Q: The target is the nucleotidyl transferase AbiEii toxin of a type IV toxin-antitoxin system from Scalindua.

Target sequence: MKRVNFVDPIKFIELLNKEHVKYLLIGRQALVQYGAPLQSFDYDFYIAPELENLKKIIKIAHKFKMEIVPPDPQKALKLTLHADNLKVDVCRARKYPIKGGTLFFEEMYENRTVFRKGKFKVDVPSLIDLKKTKLTRNTAKDREDLKYIDELISRLN

Starting nanobody, numbered sequentially along the chain: QVQLQESGGGLVQAGGSLRLSCAASGTLYNINSMGWYRQAPGKERELVASISTGGETIYADSVKGRFTISRDNAKNTVYLQMNSLKPEDTAVYYCAVKDNLTSTGALFKKYWGQGTQVTVSS

Structure prediction before any mutation:
């Protein structure tokens, strides 16, 4: 009988922090951290592209007994980690193309917002950098996400 | 209204050292971090090093162990000690100051110096 593999996303992020993974929580969960009124069960991470950083992600995925797709991710720019309740997407890139230029992971990381509650923390791109990432593709989802970002900016001003 | 005054660049032989400094003045709300970026001809700019008000540092992998960033919070000045310089360190070095407009840094304004040339000859 196969047991359900429930992974607590808070404990997943705690282990990222403990292992010193250079990451940014992106996507709709980033907007939820800022207070956007939406639900998302997916966690999207942008990580520093170095192989050592990827090896830490793989080790953490094994500790939680998550399935890794593709199975040999060392050359992949994107990978997905699966548990029964949780899907974690990981993007590895040094460069993020934006309108009028390029946004580097190191710049986004330097500009990051750290949300803290007790000993827990999560690293998230600034709203300024999140907005830049949404202006490129002009998909319906990106336009909806831009609406949330603009509302969040107006509330913080 | 914000002014960044950079100094310390120049020409140096490989293996040598330089010390860059950058003093920030003017209307600043809440300086979060100060640091250095560089851009070589035909390449995109890259972060070299930054330091937060609390002393937390970030270094590019290419400079770790050779460069040391420090700051004087009372003077709003950041320093970059560059040792064991290599020809590939040749670039224009830009001071950058991140001034947070919100307590979390969700909104910020970034100020840039005019740049100082560092040239490392072999």
């Amino acid at each position: 009988m196969k047991r359900v593999n429930f992974v607590d996303p808070i404990k997943f992020i705690e282990l990222l922090n403990k292992e010193h993974v250079k990451y940014l929580l992106i996507g709709r969960q980033a907007l939820v951290q800022y207070g956007a009124p939406l639900q998302s069960f997916d966690y999207d991470f942008y990580i520093a592209p170095e192989l050592e950083n990827l090896k830490k992600i793989i080790k953490i995925a094994h500790k939680f007994k998550m399935e890794i797709v593709p199975p040999d991710p060392q050359k992949a720019l994107k990978l997905t980690l699966h548990a029964d309740n949780l899907k974690v997407d990981v993007c590895r890139a040094r460069k993020y193309p934006i309108k009028g230029g390029t946004l580097f992971f190191e710049e986004m990381y330097e500009n990051r917002t750290v949300f803290r509650k007790g000993k827990f923390k999560v690293d998230v791109p600034s709203l300024i950098d999140l907005k830049k990432t949404k202006l490129t593709r002009n998909t319906a989802k990106d336009r909806e996400d831009l609406k949330y970002i603009d509302e969040l900016i107006s509330r913080l001003n | 209204q914000v002014q960044l005054q950079e100094s310390g660049g120049g020409l140096v032989q490989a293996g040598g050292s330089l010390r860059l400094s950058c003093a920030a003045s003017g209307t600043l709300y809440n300086i979060n971090s100060m640091g250095w970026y560089r851009q070589a001809p035909g390449k995109e700019r890259e972060l070299v090093a930054s330091i937060s008000t609390g002393g937390e540092t970030i270094y590019a992998d290419s400079v770790k162990g050779r460069f040391t960033i420090s700051r004087d919070n009372a003077k709003n000045t950041v320093y970059l000690q560059m040792n064991s310089l290599k020809p590939e360190d040749t670039a224009v070095y830009y001071c950058a100051v991140k001034d947070n407009l919100t307590s979390t840094g969700a909104l910020f304004k970034k100020y840039w110096g005019q740049g100082t040339q560092v040239t490392v000859s072999s």

A: Every structure and every effect on binding described here is computed rather than measured.

Q: What do the nanobody mutations Ser50Ala and Gly54Asp do in CDR2?

A: The starting design has no reliable pose, so the old residues have no assignable contacts. The mutant ranks higher and becomes the best design so far. Ala50 rests against target Glu110, while Asp54 finds no lasting partner. Since they change together, neither can take the credit.

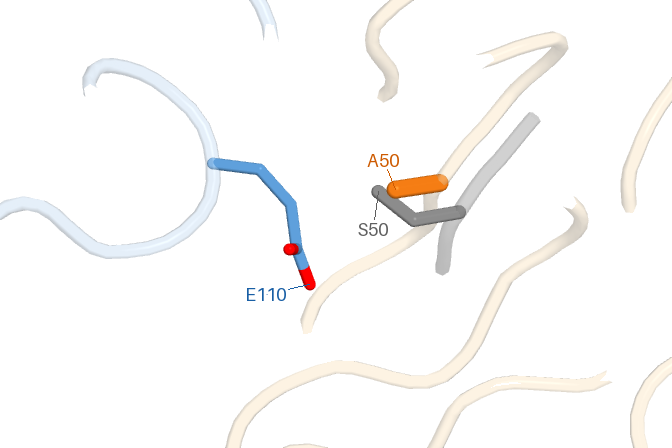
Ser50Ala beside target Glu110, with the old side chain gray, the new one orange and the target blue. Only one of the repeated predictions is pictured each time, with dashes for its possible hydrogen bonds; a bond that most other predictions lack is treated as absent in the text.

Q: In CDR3, Thr102 lies against target Leu156. What happens with Thr102Phe?

A: The modelled interface deteriorates sharply, so threonine stays. The mutant has no dependable pose. An aromatic ring might seem a natural partner for leucine, but it may be too bulky here.

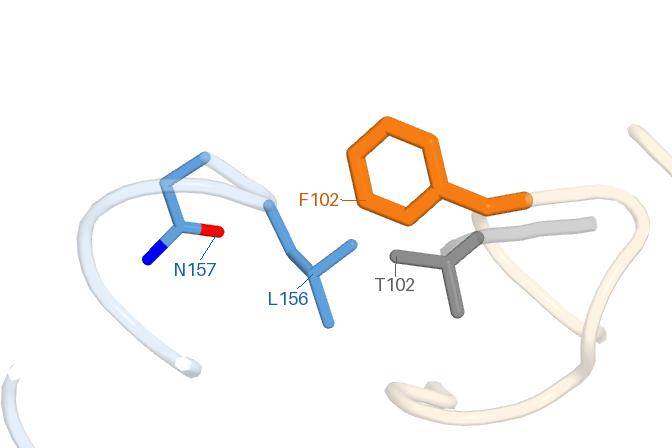
Thr102Phe with target Leu156 and Asn157.

Q: How about Tyr59Arg with Phe108Ile?

A: Tyr59 has no consistent target contact, whereas Phe108 sits against target Asn111, Ser126 and Ile128. This mutant ranks far lower and is dropped. Its placement is uncertain. Isoleucine may fail to cover the surface that the ring does, although the new arginine could also be responsible.

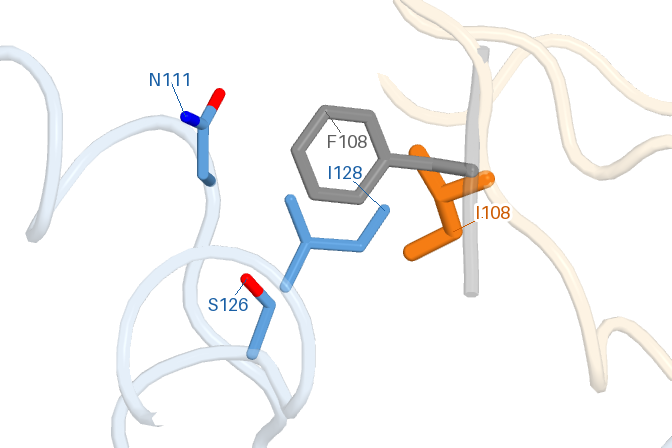
Phe108Ile overlaid on the earlier pose, with target Asn111, Ser126 and Ile128.

Q: And Ser33Met with Gly105Tyr?

A: Ser33, in CDR1, touches and hydrogen-bonds to target Glu110. Gly105, in CDR3, grazes target Asn111, Thr113 and Ser126. The modelled interface deteriorates greatly, and neither mutation is kept. No clear pose emerges. Methionine lacks serine's hydroxyl, and tyrosine puts a large ring where there is no side chain, so a lost bond and crowding are both plausible.

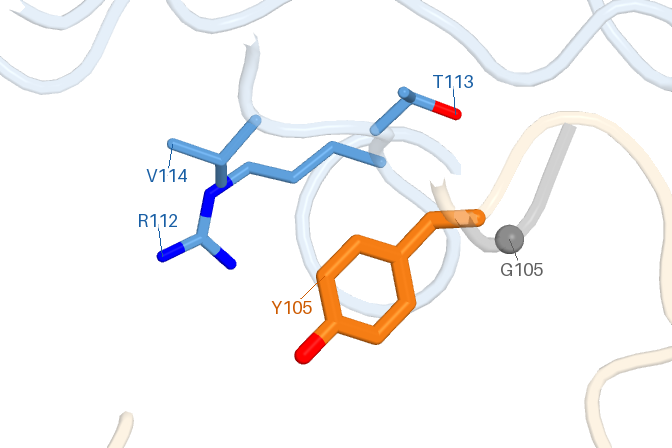
Gly105Tyr overlaid on the earlier pose, with target Arg112, Thr113 and Val114.

Q: What comes of Tyr29Arg and Thr102Asp?

A: Tyr29, in CDR1, has no regular partner, and Thr102 still meets target Leu156. The modelled interface improves, and both mutations carry forward. Arg29 also lacks a partner, Asp102 only brushes Leu156, and binder Glu44 gains contact with the target's own Thr102. These contacts do not clearly explain the gain.

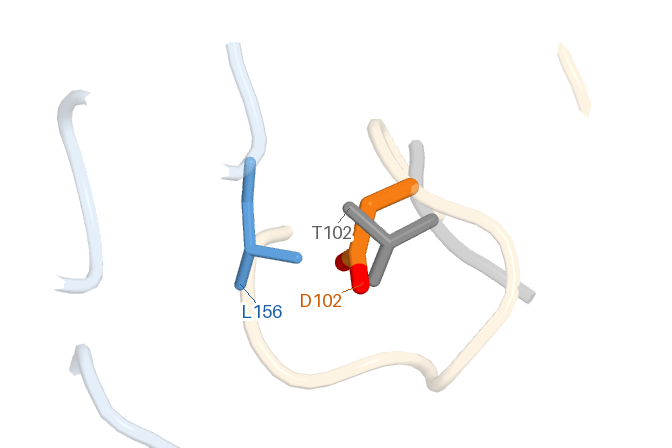
Thr102Asp with target Leu156.

Q: What if Ser33Thr, Leu107Val and Lys110Gly come together?

A: Ser33 bonds to target Glu110, and Leu107 nestles against target Ile128, Ile153 and Leu156. Binder Lys110 forms a salt bridge with target Glu110 and a hydrogen bond with target Asn111. The mutant ranks much lower and is discarded, with no trustworthy pose. Glycine cannot supply lysine's side-chain bonds, and the branched threonine and valine may fit poorly, but their effects cannot be separated.

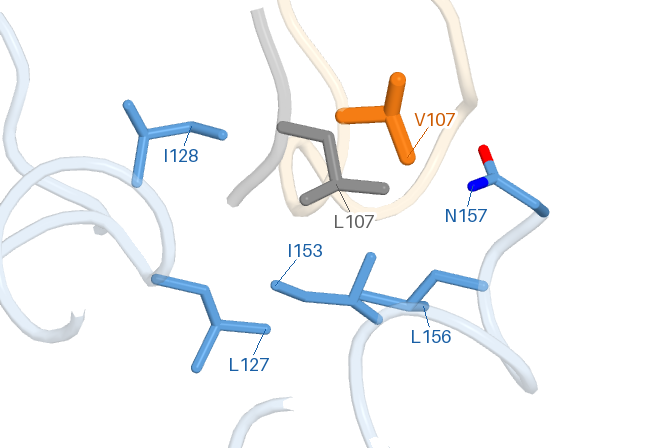
Leu107Val overlaid on the earlier pose, with target Leu127, Ile128, Ile153, Leu156 and Asn157.

Q: How does Leu107Lys fare alone, given leucine's contacts with that hydrophobic patch?

A: It ranks higher and is now the best design so far. Lys107 lies along target Leu156 and hydrogen-bonds to its backbone. The pose also shifts: binder Glu56 gains packing and a hydrogen bond with target Tyr109, and the backbone of binder Thr57 bonds to target Lys22. Packing is lost between binder Ser33 and target Glu110, and between binder Glu44 and target Thr102 and Phe104. Lysine offers a greasy stem with a polar tip, though the benefit may come as much from the new pose.

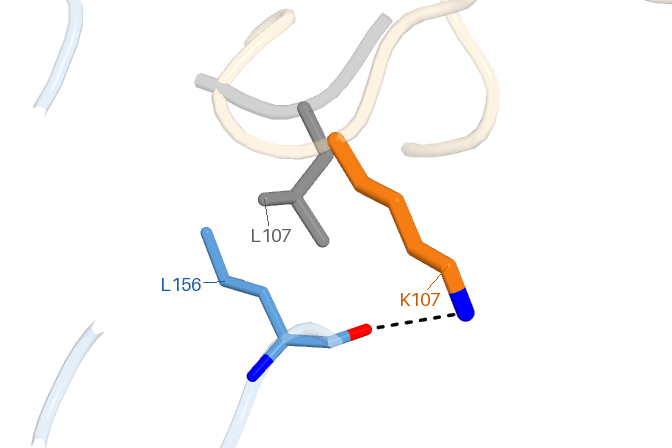
Leu107Lys with target Leu156, the old binder overlaid on the new pose.

Q: What about Ile58Met with Gly105Tyr?

A: Ile58, in CDR2, presses against target Lys22, Phe105, Glu106 and Tyr109, while binder Gly105 now skims target Arg112 and Thr113. The modelled interface deteriorates severely, and both mutations are left behind. The pose is unresolved. Both mutants carrying Gly105Tyr fare badly, which suggests little room there, but neither tests it alone.

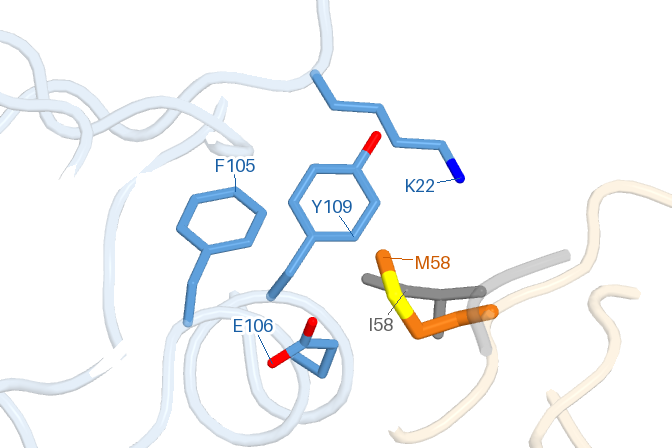
Ile58Met with target Lys22, Phe105, Glu106 and Tyr109.

Q: And Ile58His with Lys98His?

A: Ile58 has those same neighbours. Lys98, in CDR3, leans on target Asn111 and hydrogen-bonds to the backbone of target Arg112. The pair ranks far lower and is not kept. The nanobody cannot be placed with confidence. Histidine is more polar than isoleucine, and shorter than lysine and mostly uncharged, so it could disturb either site.

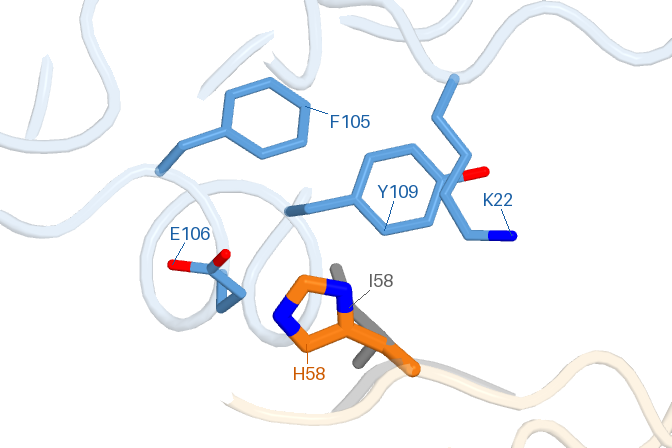
Ile58His overlaid on the earlier pose, with target Lys22, Phe105, Glu106 and Tyr109.

Q: What do Asn32Ser and Ala106Thr do?

A: Asn32 makes glancing contact with target Glu110, and Ala106 rests on target Leu156. The modelled interface deteriorates, so the best design so far stands. Ser32 has no persistent contact, while Thr106 reaches target Tyr34 as well as Leu156. Touching more of the target need not mean fitting better, and the contacts leave the cause unclear.

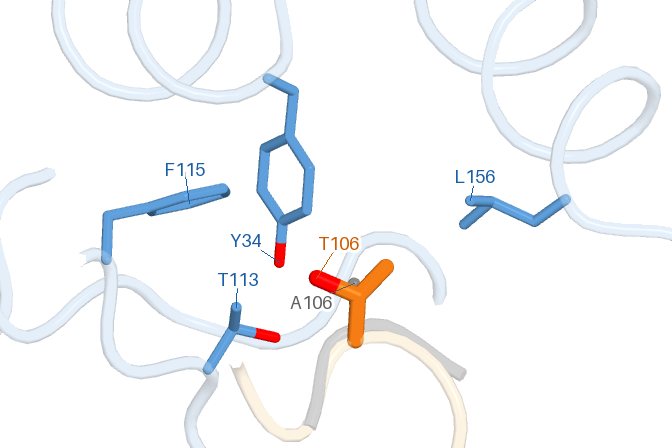
Ala106Thr with target Tyr34, Thr113, Phe115 and Leu156.

Q: How do Ala50Ser, Lys98Arg and Thr104Ala fare together?

A: Ala50 touches target Glu110, and Lys98 meets target Asn111 and the Arg112 backbone. Thr104 shares a backbone-to-backbone hydrogen bond with target Val114 and lies against target Phe115. The modelled interface improves, and all three are adopted.

The restored Ser50 hydrogen-bonds to target Glu110. Arg98 bonds to the backbones of both Glu110 and Arg112 while staying against Asn111, and Ala104 keeps threonine's contacts. Binder Ile58 trades target Lys22 and Phe105 for Glu110, and binder Tyr37 loses its hydrogen bond to that glutamate. Serine's hydroxyl and arginine's several donor groups plausibly suit this oxygen-rich site, though no mutation is isolated. Alanine at position 50 is evidently not essential.

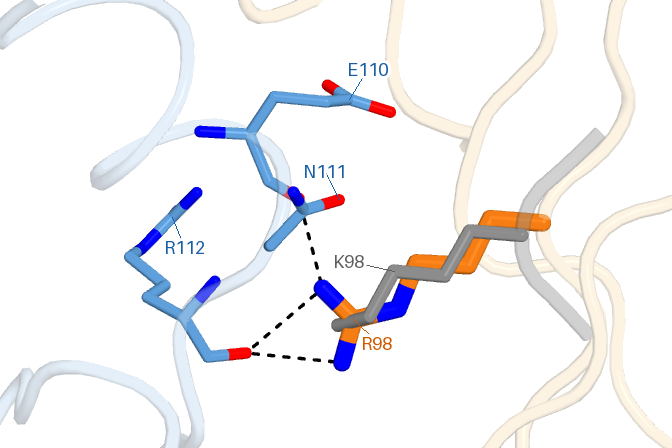
Lys98Arg with target Glu110, Asn111 and Arg112.

Q: What is the effect of Glu56Arg?

A: Glu56 touches and hydrogen-bonds to target Tyr109 and forms a salt bridge with target Arg112. The mutant ranks far lower, so glutamate remains. No convincing pose is found. Reversing the charge probably turns attraction to Arg112 into repulsion.

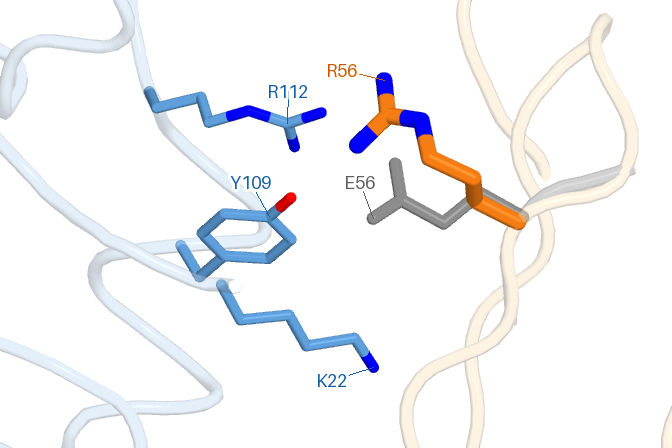
Glu56Arg overlaid on the earlier pose, with target Lys22, Tyr109 and Arg112.

Q: Ala104 bonds to the backbone of target Val114 and touches target Phe115. What does Ala104Ser change?

A: The ranking is essentially unchanged, and alanine is retained. Serine makes the same contacts. Threonine, alanine and serine all preserve the hydrogen bond, presumably because it uses only the main chain.

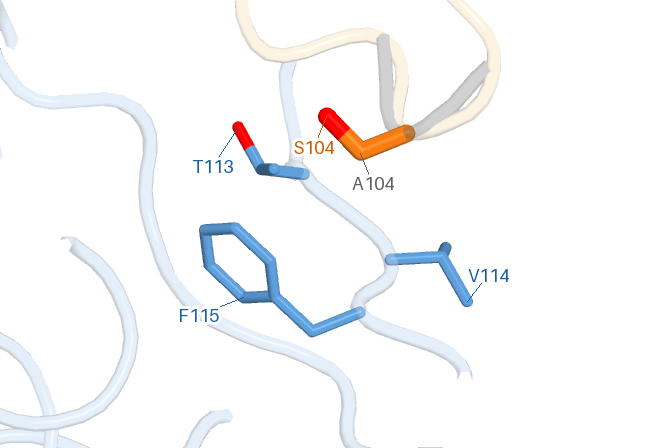
Ala104Ser with target Thr113, Val114 and Phe115.

Q: What about Arg98Lys with Ala106Phe?

A: Arg98 bonds to the target backbone at Glu110 and Arg112 and touches Asn111, while Ala106 meets target Leu156. The modelled interface deteriorates steeply, and the mutant is set aside without a reliable pose. Lysine at 98 is compatible with earlier poses, so suspicion falls on the bulky phenylalanine, though losing arginine may contribute.

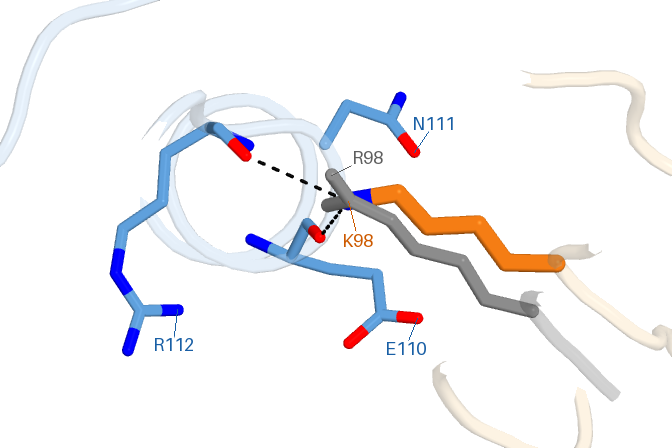
Arg98Lys with target Glu110, Asn111 and Arg112.

Q: Starting from those same contacts, what do Arg98Glu and Ala106Met do?

A: They rank much lower and are not carried forward. The pose is again uncertain. Glutamate's side chain cannot donate hydrogen bonds to backbone carbonyls and may be repelled by target Glu110, while methionine may crowd target Leu156. Either could account for the drop.

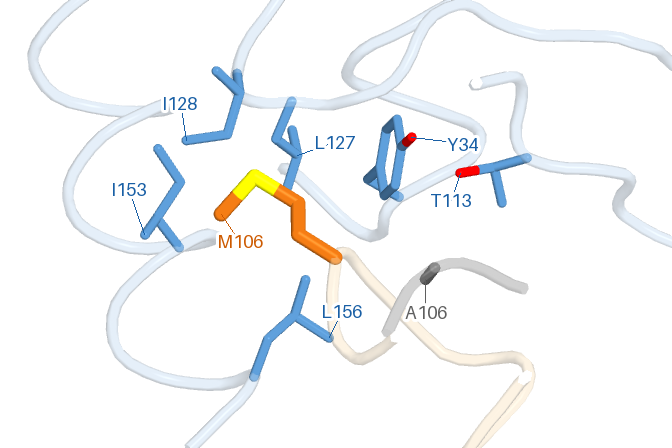
Ala106Met overlaid on the earlier pose, with target Tyr34, Thr113, Leu127, Ile128, Ile153 and Leu156.

Q: Which design is best overall?

A: It carries Tyr29Arg, Gly54Asp, Lys98Arg, Thr102Asp, Thr104Ala and Leu107Lys, with position 50 back to serine. It ranks far higher than the start, and its interface is predicted with confidence.

Final sequence: QVQLQESGGGLVQAGGSLRLSCAASGTLRNINSMGWYRQAPGKERELVASISTDGETIYADSVKGRFTISRDNAKNTVYLQMNSLKPEDTAVYYCAVRDNLDSAGAKFKKYWGQGTQVTVSS

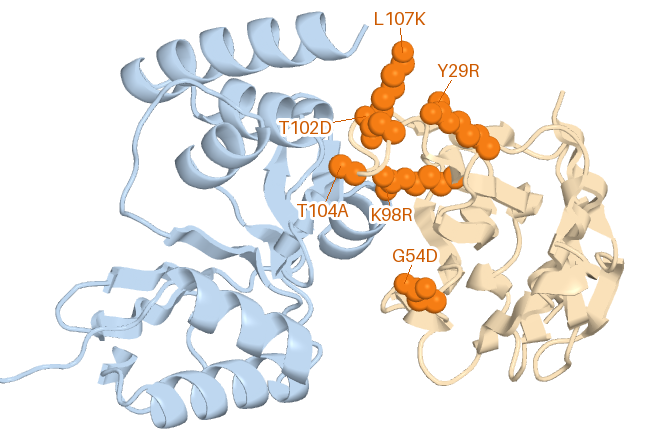
The whole final complex, with the target pale blue, the binder pale orange and side chains that differ from the start as orange spheres.

Q: What does this target want from a binder?

A: The predictions favor hydrogen-bond donors gathered around target Glu110 and Asn111. Binder Ser33 and Ser50 offer small hydroxyls to the glutamate, Arg98 reaches the nearby backbone, and Lys110 bonds to the asparagine, against which binder Phe108 rests. They also favor an acidic residue at binder position 56, facing target Tyr109 and Arg112, and the hydrophobic Ile58 against target Glu106, Tyr109 and Glu110.

Small side chains suit binder position 104, whose backbone pairs with target Val114, and apparently also 105 and 106, the latter beside target Leu156. Lysine is preferred to leucine at 107, although it is not among the final design's main contacts. The backbone of binder Thr57 bonds to target Lys22, and the framework contributes too: Leu47 meets target Glu106 and Glu107, while Asp61 and Lys64 form salt bridges with target Arg94 and Glu50 respectively, each also lying near a like charge.

The predictions argue most directly against arginine at binder position 56 and phenylalanine at 102. With less certainty, because the mutations come in combinations, they discourage bulk at 105 and 106, replacing Ser33, Ile58, Phe108 or Lys110, and giving up the long, positive side chain at 98.